A bulky tryptophan stands out among the alanines and leucines of a greasy helix near the start of the target, an SCO family protein. The design set against it is a 92-residue helical minibinder. All structures and changes in binding described here are computed predictions, not laboratory observations.

Target sequence: MKSALNTWKAIAASFLLLALHAHAGSSEAVATTKAQAKIQSIPGDSVYRLPINLENQQAQNFKLADQAGNIVITSMFYNSCEYVCPMLIDTIRMLEKKLDEKEKSHLSVLLVTLDPARDKVATLQSIAKARELDTQHWVLARTSEKSVRQLAAVLNIQYRQMDSGEFNHTSALILLDRNGRILARSGTLGSVDDEFLQKIKLALKSLDAGTAAAAP

Starting binder: DTEEEAEFLRSFIHEALTEFIEENSALIEELKEDDDDDDDDEEEDIADRFDKIWDEAQDYINRIFSKNGLEKEKERFMTEFKIRLYQAEDDL

Predicted starting complex, target first:
């Protein structure tokens, strides 16, 4: 192998020259961030590395990383969305109906509002009640506007609040594995996306092969 | 598409983020000192700054991954890069 270049602009050239980075020493050099030592147990591309604090529809505070261990279907919504947000919930219910009880017991749904200024706990509770959502598996949550920006960016959900107060946003379901890595995305609303469903079932099956040590 | 490729991508990302943090550390320190002077609007400037840096780099990253036929790996790289940027923002 010739050489690795250390600059931003040289990064592409070294991508095809893998031998120099297979060094054991490069992994040790990466561990210099002192505040990150506790987070090293979850993958670097896990959304659970975001330091996001949330409040659910029962006024309970939790951290995004508290979802670890389950397979999670996640997305973002806001309450005044007339058509897309109800369809998002109904689509997830269609997916749940394709799962058996053991599979469902390891699946969680996390929906985070894009509009925490208007969507308070009472609003989230009203949605959960009106839709008869199972609060053991369904979490409707709010967080700070800073955390909404961070989460939306990492989930690749584009959004913009219009002058009317309405939101223009991407509608997608995101599948997270037990460690918070993005496994799959689906833009299909109103019906079952068979490819996405198969990835859900594969992720749940991999939990069965996993160790009991991953349980809380 | 092996564990070795995954480690290479992770080392590549970590090196890039380390250089980014080091090159911007002086600016980050300046923003921390300004927090004591003004109201809460100043804290959002830090977040906007990180988002702008990401926007400036995005076209470069897209071009590199496309040029090397690594479209499938781009999403994971972008995810980890954004996470590390926001971790650095939050450590302030």
């Amino acid at each position: 192998m010739k050489s690795a270049l250390n600059t931003w602009k040289a990064i592409a050239a070294s991508f095809l020259l893998l031998a120099l980075h297979a060094h054991a020493g490069s992994s040790e050099a990466v561990a210099t961030t002192k505040a990150q030592a506790k987070i090293q147990s979850i993958p670097g591309d896990s959304v659970y590395r975001l330091p996001i604090n949330l409040e659910n529809q029962q006024a309970q505070n939790f951290k995004l990383a508290d979802q670890a261990g389950n397979i999670v279907i996640t997305s973002m919504f806001y309450n005044s969305c007339e058509y897309v947000c109800p369809m998002l919930i109904d689509t997830i219910r269609m997916l749940e109906k394709k799962l058996d009880e053991k599979e469902k017991s390891h699946l969680s749904v996390l929906l985070v509002t894009l509009d925490p200024a208007r969507d308070k706990v009472a609003t989230l509770q009203s949605i959960a009640k009106a839709r008869e959502l199972d609060t053991q598996h369904w979490v409707l949550a709010r967080t700070s506007e800073k955390s909404v920006r961070q989460l939306a960016a990492v989930l690749n959900i584009q959004y913009r609040q219009m002058d009317s107060g309405e939101f223009n946003h991407t509608s997608a379901l995101i599948l997270l594995d037990r460690n918070g890595r993005i496994l799959a995305r689906s833009g299909t609303l109103g019906s079952v996306d068979d490819e996405f469903l198969q990835k859900i079932k594969l992720a749940l099956k991999s939990l069965d092969a996993g160790t009991a040590a991953a349980a809380p | 598409d092996t564990e070795e490729e995954a480690e290479f991508l992770r080392s590549f990302i970590h090196e890039a983020l380390t250089e980014f943090i080091e090159e911007n550390s002086a600016l980050i320190e300046e923003l921390k000192e300004d927090d004591d002077d003004d109201d809460d609007d100043e804290e959002e400037d830090i977040a906007d700054r990180f988002d702008k840096i990401w926007d400036e780099a995005q076209d470069y990253i897209n071009r590199i991954f496309s040029k090397n036929g690594l479209e499938k790996e781009k999403e994971r790289f972008m995810t980890e890069f954004k996470i590390r940027l926001y971790q650095a923002e939050d450590d302030l």

Each mutant is made from, and compared with, the reference, meaning the best design so far. Replacements are always in the binder.

Does F8->Y + E15->N + A16->I + R76->W make this binder stickier to the target?

Prediction: No, less sticky. Neither the starting binder nor the mutant can be placed reliably on the target, so contacts offer no explanation. The start remains the reference.

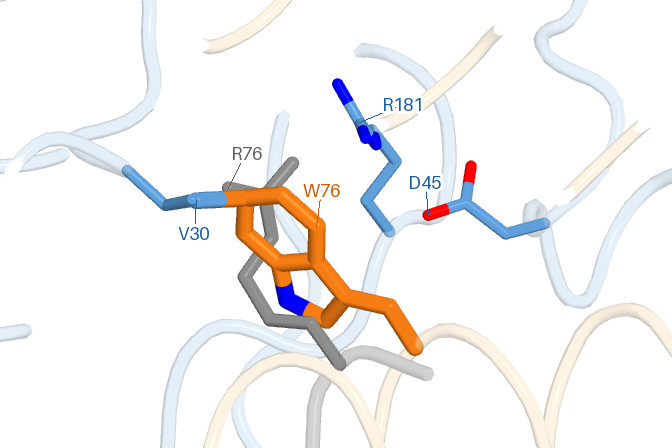
R76->W near target V30, D45 and R181, with the old binder overlaid on the new pose; old side chains are gray, new ones orange and target residues blue. Each close-up shows one of several predicted models, with close polar atoms joined by dashes; the text goes by what most predictions agree on, which may be fewer bonds.

How would binding shift if the binder took on F8->W + F12->Q + Y60->R?

Prediction: It would probably not shift. Three aromatic residues change across the first two helices, but none of their successors keeps hold of the target. The reference stays.

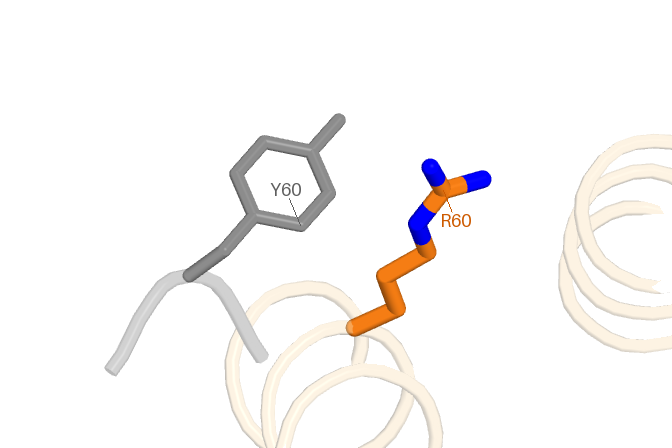
Y60->R, with the old binder overlaid on the new pose and no target residue near enough to draw.

What does F8->W + F12->Q do to recognition of the target?

Prediction: Recognition looks essentially the same. With or without these first-helix replacements, the binder's placement is uncertain, and neither is kept.

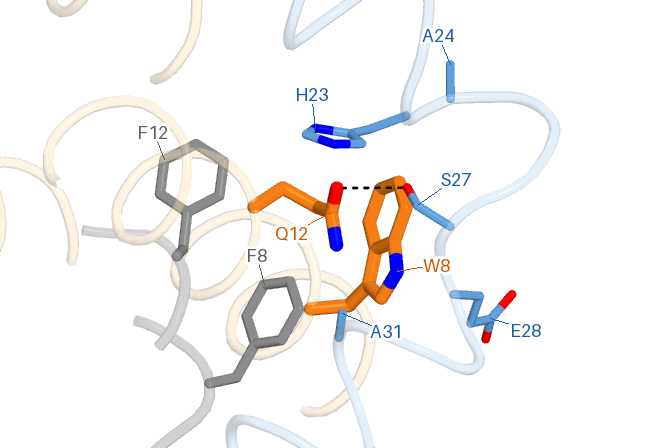
F8->W + F12->Q near target H23, A24, S27 and E28, with the old binder overlaid on the new pose.

Compared with the reference, does F20->L + E23->Q + L27->D + I53->V improve binding?

Prediction: Yes, binding improves, and this mutant becomes the reference. A defined interface appears: binder L20 rests against target W8, and V53 in the second helix meets target L5. Binder Q23 and D27 only graze target T7 and A4, respectively. Aliphatic side chains plausibly suit this greasy target helix, though no single replacement can take the credit.

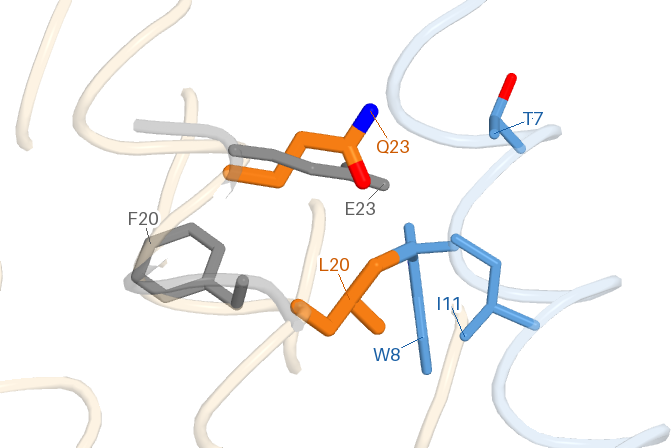
E23->Q + F20->L beside target T7, W8 and I11.

Is the binder stickier with R49->L + Q87->D?

Prediction: No, less sticky, so both are dropped. Binder R49 has no lasting contact to lose, whereas Q87, in the third helix, hydrogen-bonds to the backbone of target R49. The shorter aspartate cannot donate such a bond, which may be the cost, but the mutant's placement is too uncertain to check.

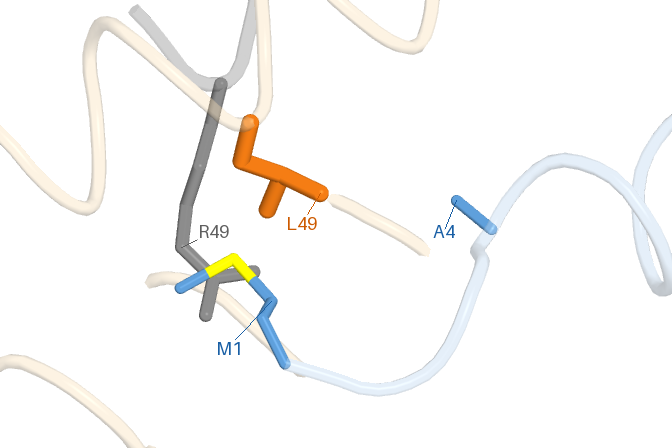
Binder R49->L near target M1 and A4.

How would binding respond to I28->V + D45->F?

Prediction: It would probably strengthen, and both replacements carry forward. Neither position holds the target before or after, so the effect seems indirect. The binder shifts, bringing its E43 against target K146, while its F8, F12 and A57 leave target A22, L18 and W8, respectively. That exchange does not clearly explain the gain.

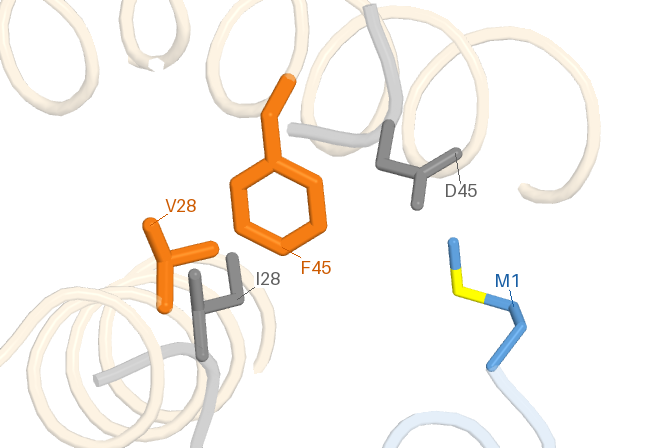
Binder I28->V + D45->F, shown with target M1.

How does F12->Q + E56->P + K72->E + R76->S affect recognition?

Prediction: Recognition suffers greatly, and the reference stands. Binder F12 lies against target A12 and F15, contacts that glutamine gives up as the pose moves. Proline loses the light touch of binder E56 on target L5 and may distort the second helix. Binder position 72 stays out of contact, while S76 swaps a salt bridge with target D45 for a hydrogen bond. The lost ring and the proline are the likeliest causes.

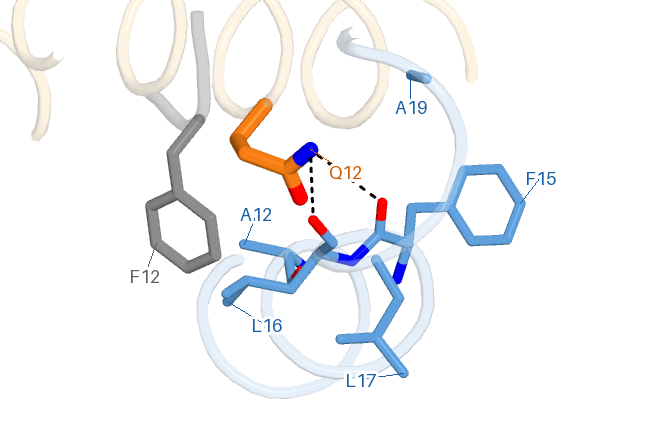
F12->Q beside target A12, F15, L16, L17 and A19.

Does the E56->V + I83->F + Y86->R + E89->A version bind better than the reference?

Prediction: No, binding declines sharply, and the mutant is discarded. In the reference, binder I83 nestles among target D45, S46, R49, L50 and V154, while Y86 covers target L50, Q150, A153 and V154. Binder E89 forms a salt bridge with target R149, and E56 brushes target L5. The mutant has no dependable placement. Phenylalanine may crowd the isoleucine's niche, arginine brings positive charge to an already basic patch, and alanine cannot make the salt bridge.

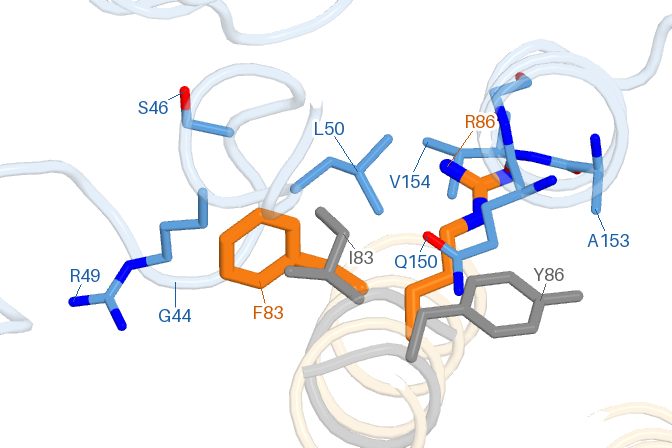
I83->F + Y86->R overlaid on the earlier pose, among target residues including R49, L50, Q150 and V154.

Does K52->A + R76->S + D90->N make the binder stickier?

Prediction: Yes, stickier, giving a new reference. Binder R76 pairs with target D45 but also sits near the positive target R181. Serine hydrogen-bonds to that aspartate instead, perhaps relieving repulsion. Binder N90 stays against target P51 and trades a salt bridge with target K146 for a hydrogen bond to Q150. Binder position 52 has no stable partner either way, and I83 leaves target L50 as the pose adjusts. Since S76 also appears in a much poorer mutant, its own contribution is unsettled.

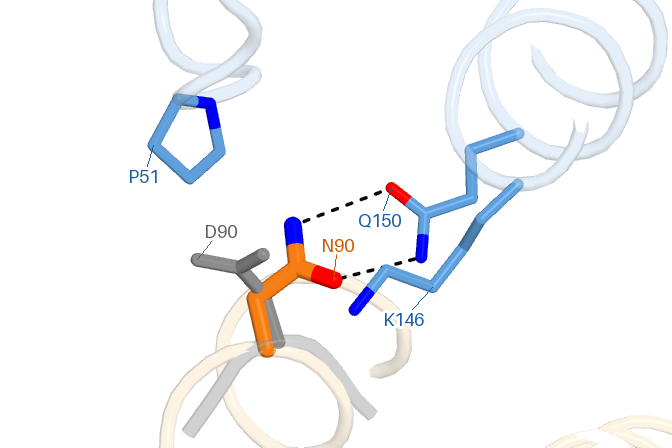
D90->N beside target P51, K146 and Q150.

Which way would binding move with R49->S + D91->K?

Prediction: It would likely weaken, so neither is kept. Neither original residue grips the target; afterwards binder S49 just reaches target M1, and K91 stays free. The binder moves and its E43 no longer lies against target K146, but these contacts leave the cause unclear.

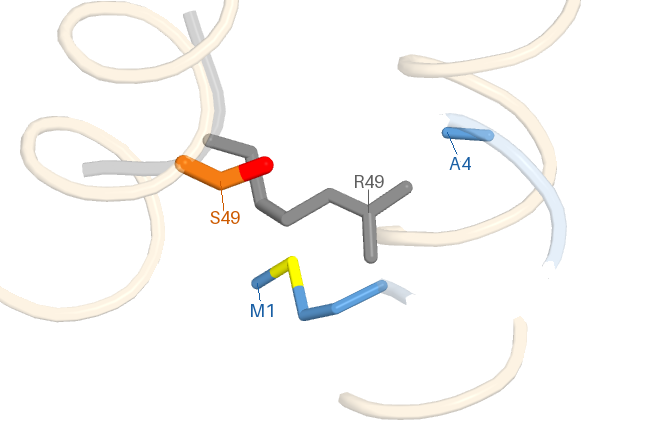
Binder R49->S near target M1 and A4.

What effect does A16->L + F50->M + E73->H have on recognition?

Prediction: Recognition suffers, and the reference is unchanged. None of the three positions touches the target consistently in either design. The pose shifts and binder I83 regains target L50, which does not account for the decline.

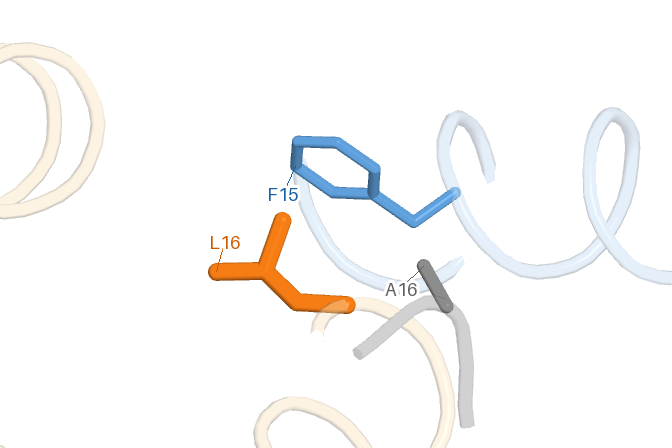
Binder A16->L near target F15.

Against the reference, is binding improved by E43->Q + Y60->V + I83->H + Q87->D?

Prediction: No, binding declines steeply, and all four are dropped. Each alters a contact: binder E43 forms a salt bridge with target K146, Y60 leans on target W8 and K9, I83 sits between target R49 and V154, and Q87 bonds to the backbone of target R49 and touches P51. The mutant cannot be positioned with confidence. Lost charge pairing, a smaller side chain at 60, a polar ring at 83 and a missing donor at 87 could all contribute.

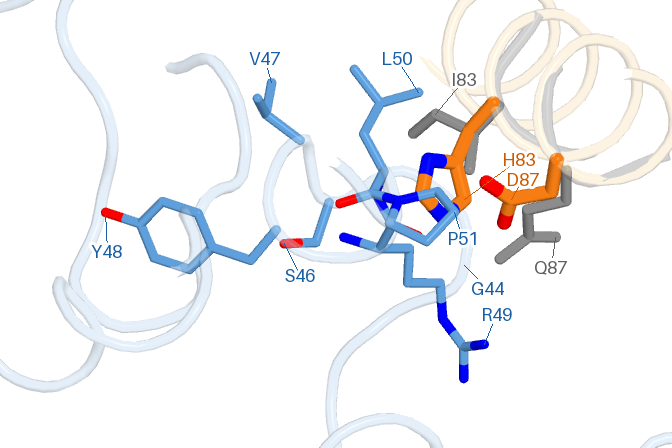
I83->H + Q87->D overlaid on the earlier pose, near target residues including S46, R49, L50 and P51.

Is the binder stickier after T2->E + A16->L + E19->A + Q87->R?

Prediction: Yes, stickier, and this becomes the reference. Binder L16 reaches target I11, A12 and F15, which alanine does not, while A19 gives up the glutamate's contact with F15. The same leucine makes no lasting contact in the earlier mutant that retains E19, so trimming that neighbour may make room for it. Binder R87 preserves the bond to the backbone of target R49 but leaves P51, and position 2 stays clear. Elsewhere, binder D51 meets target R149, while E43 loses its packing against target K146, and Y86 against target L50 and V154.

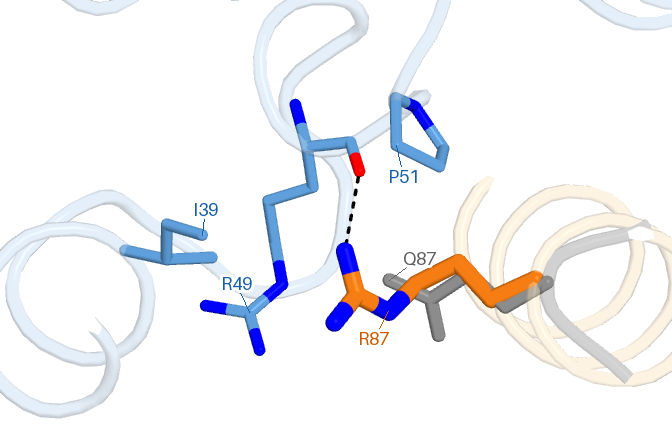
Q87->R beside target I39, R49 and P51.

How would binding shift with W54->L + S66->K?

Prediction: It would probably strengthen, and both are kept. Binder W54 has no regular contact, and its successor only skims target A153; position 66 stays off the interface. Binder N90 gains a hydrogen bond to target K146. Removing the bulky ring may help the surfaces settle, though the evidence is thin.

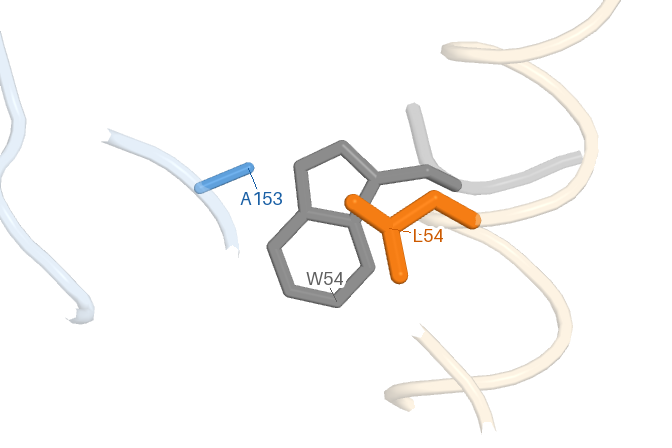
W54->L near target A153.

What happens to recognition with L31->V + E33->A + R49->S?

Prediction: It looks essentially the same, so the reference stays. None of these positions engages the target steadily before or after. Binder R87 takes over contact with target P51 from N90, and binder E89 loses its hydrogen bond to target Q150, changes that may roughly cancel.

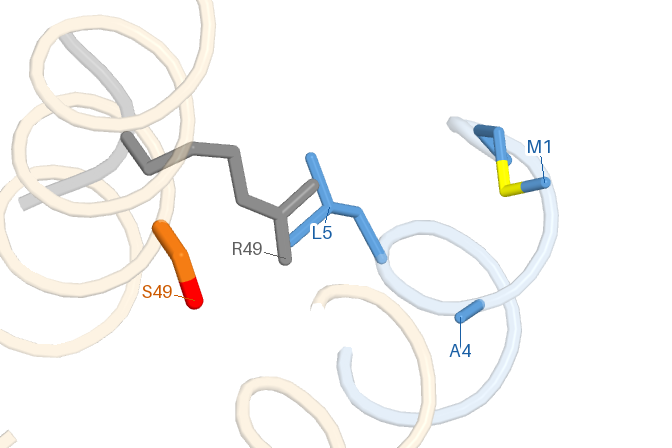
Binder R49->S near target M1, A4 and L5.

The best design overall is the reference reached with W54->L + S66->K. It is predicted to bind far better than the start, through a confidently modelled interface.

Final binder: DEEEEAEFLRSFIHELLTALIEQNSADVEELKEDDDDDDDDEEEFIADRFDAVLDEAQDYINRIFKKNGLEKEKESFMTEFKIRLYRAENDL

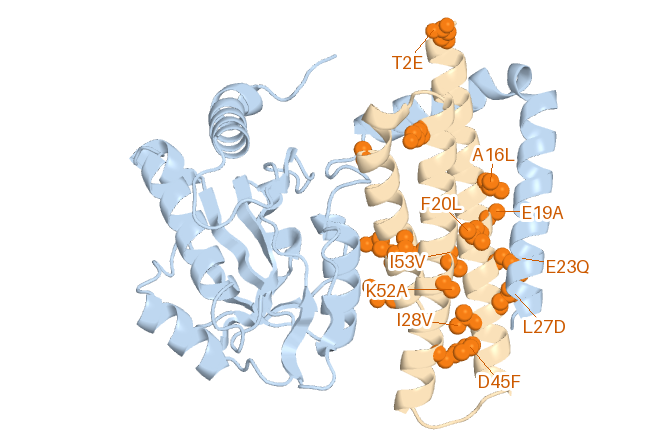
The whole final complex, with the target pale blue, the binder pale orange and side chains that differ from the start as orange spheres.

The predictions favor a binder that serves two surfaces. Along the target's greasy helix, they favor hydrophobic side chains from the binder's first helix: L20 against target W8, L16 against target A12 and F15, F12 across target F15, L16 and A19, and F8 beside target H23. Binder L16 succeeds here only in company that includes a small residue at 19.

On the more polar surface, they favor a branched aliphatic I83 and an aromatic Y86 in the third helix, ringed by hydrogen-bonding groups: S76 to target D45, K82 to the backbone of target A153, glutamine or arginine at 87 to the backbone of target R49, and N90 to target K146 and Q150. Acidic binder D51 and E89 pair with target R149.

Although each is tested only in combination, the predictions argue against phenylalanine or histidine at binder position 83, aspartate at 87, arginine at 86, losing the acid at 89, proline within the second helix, and a polar residue at 12 once that position lies against the target.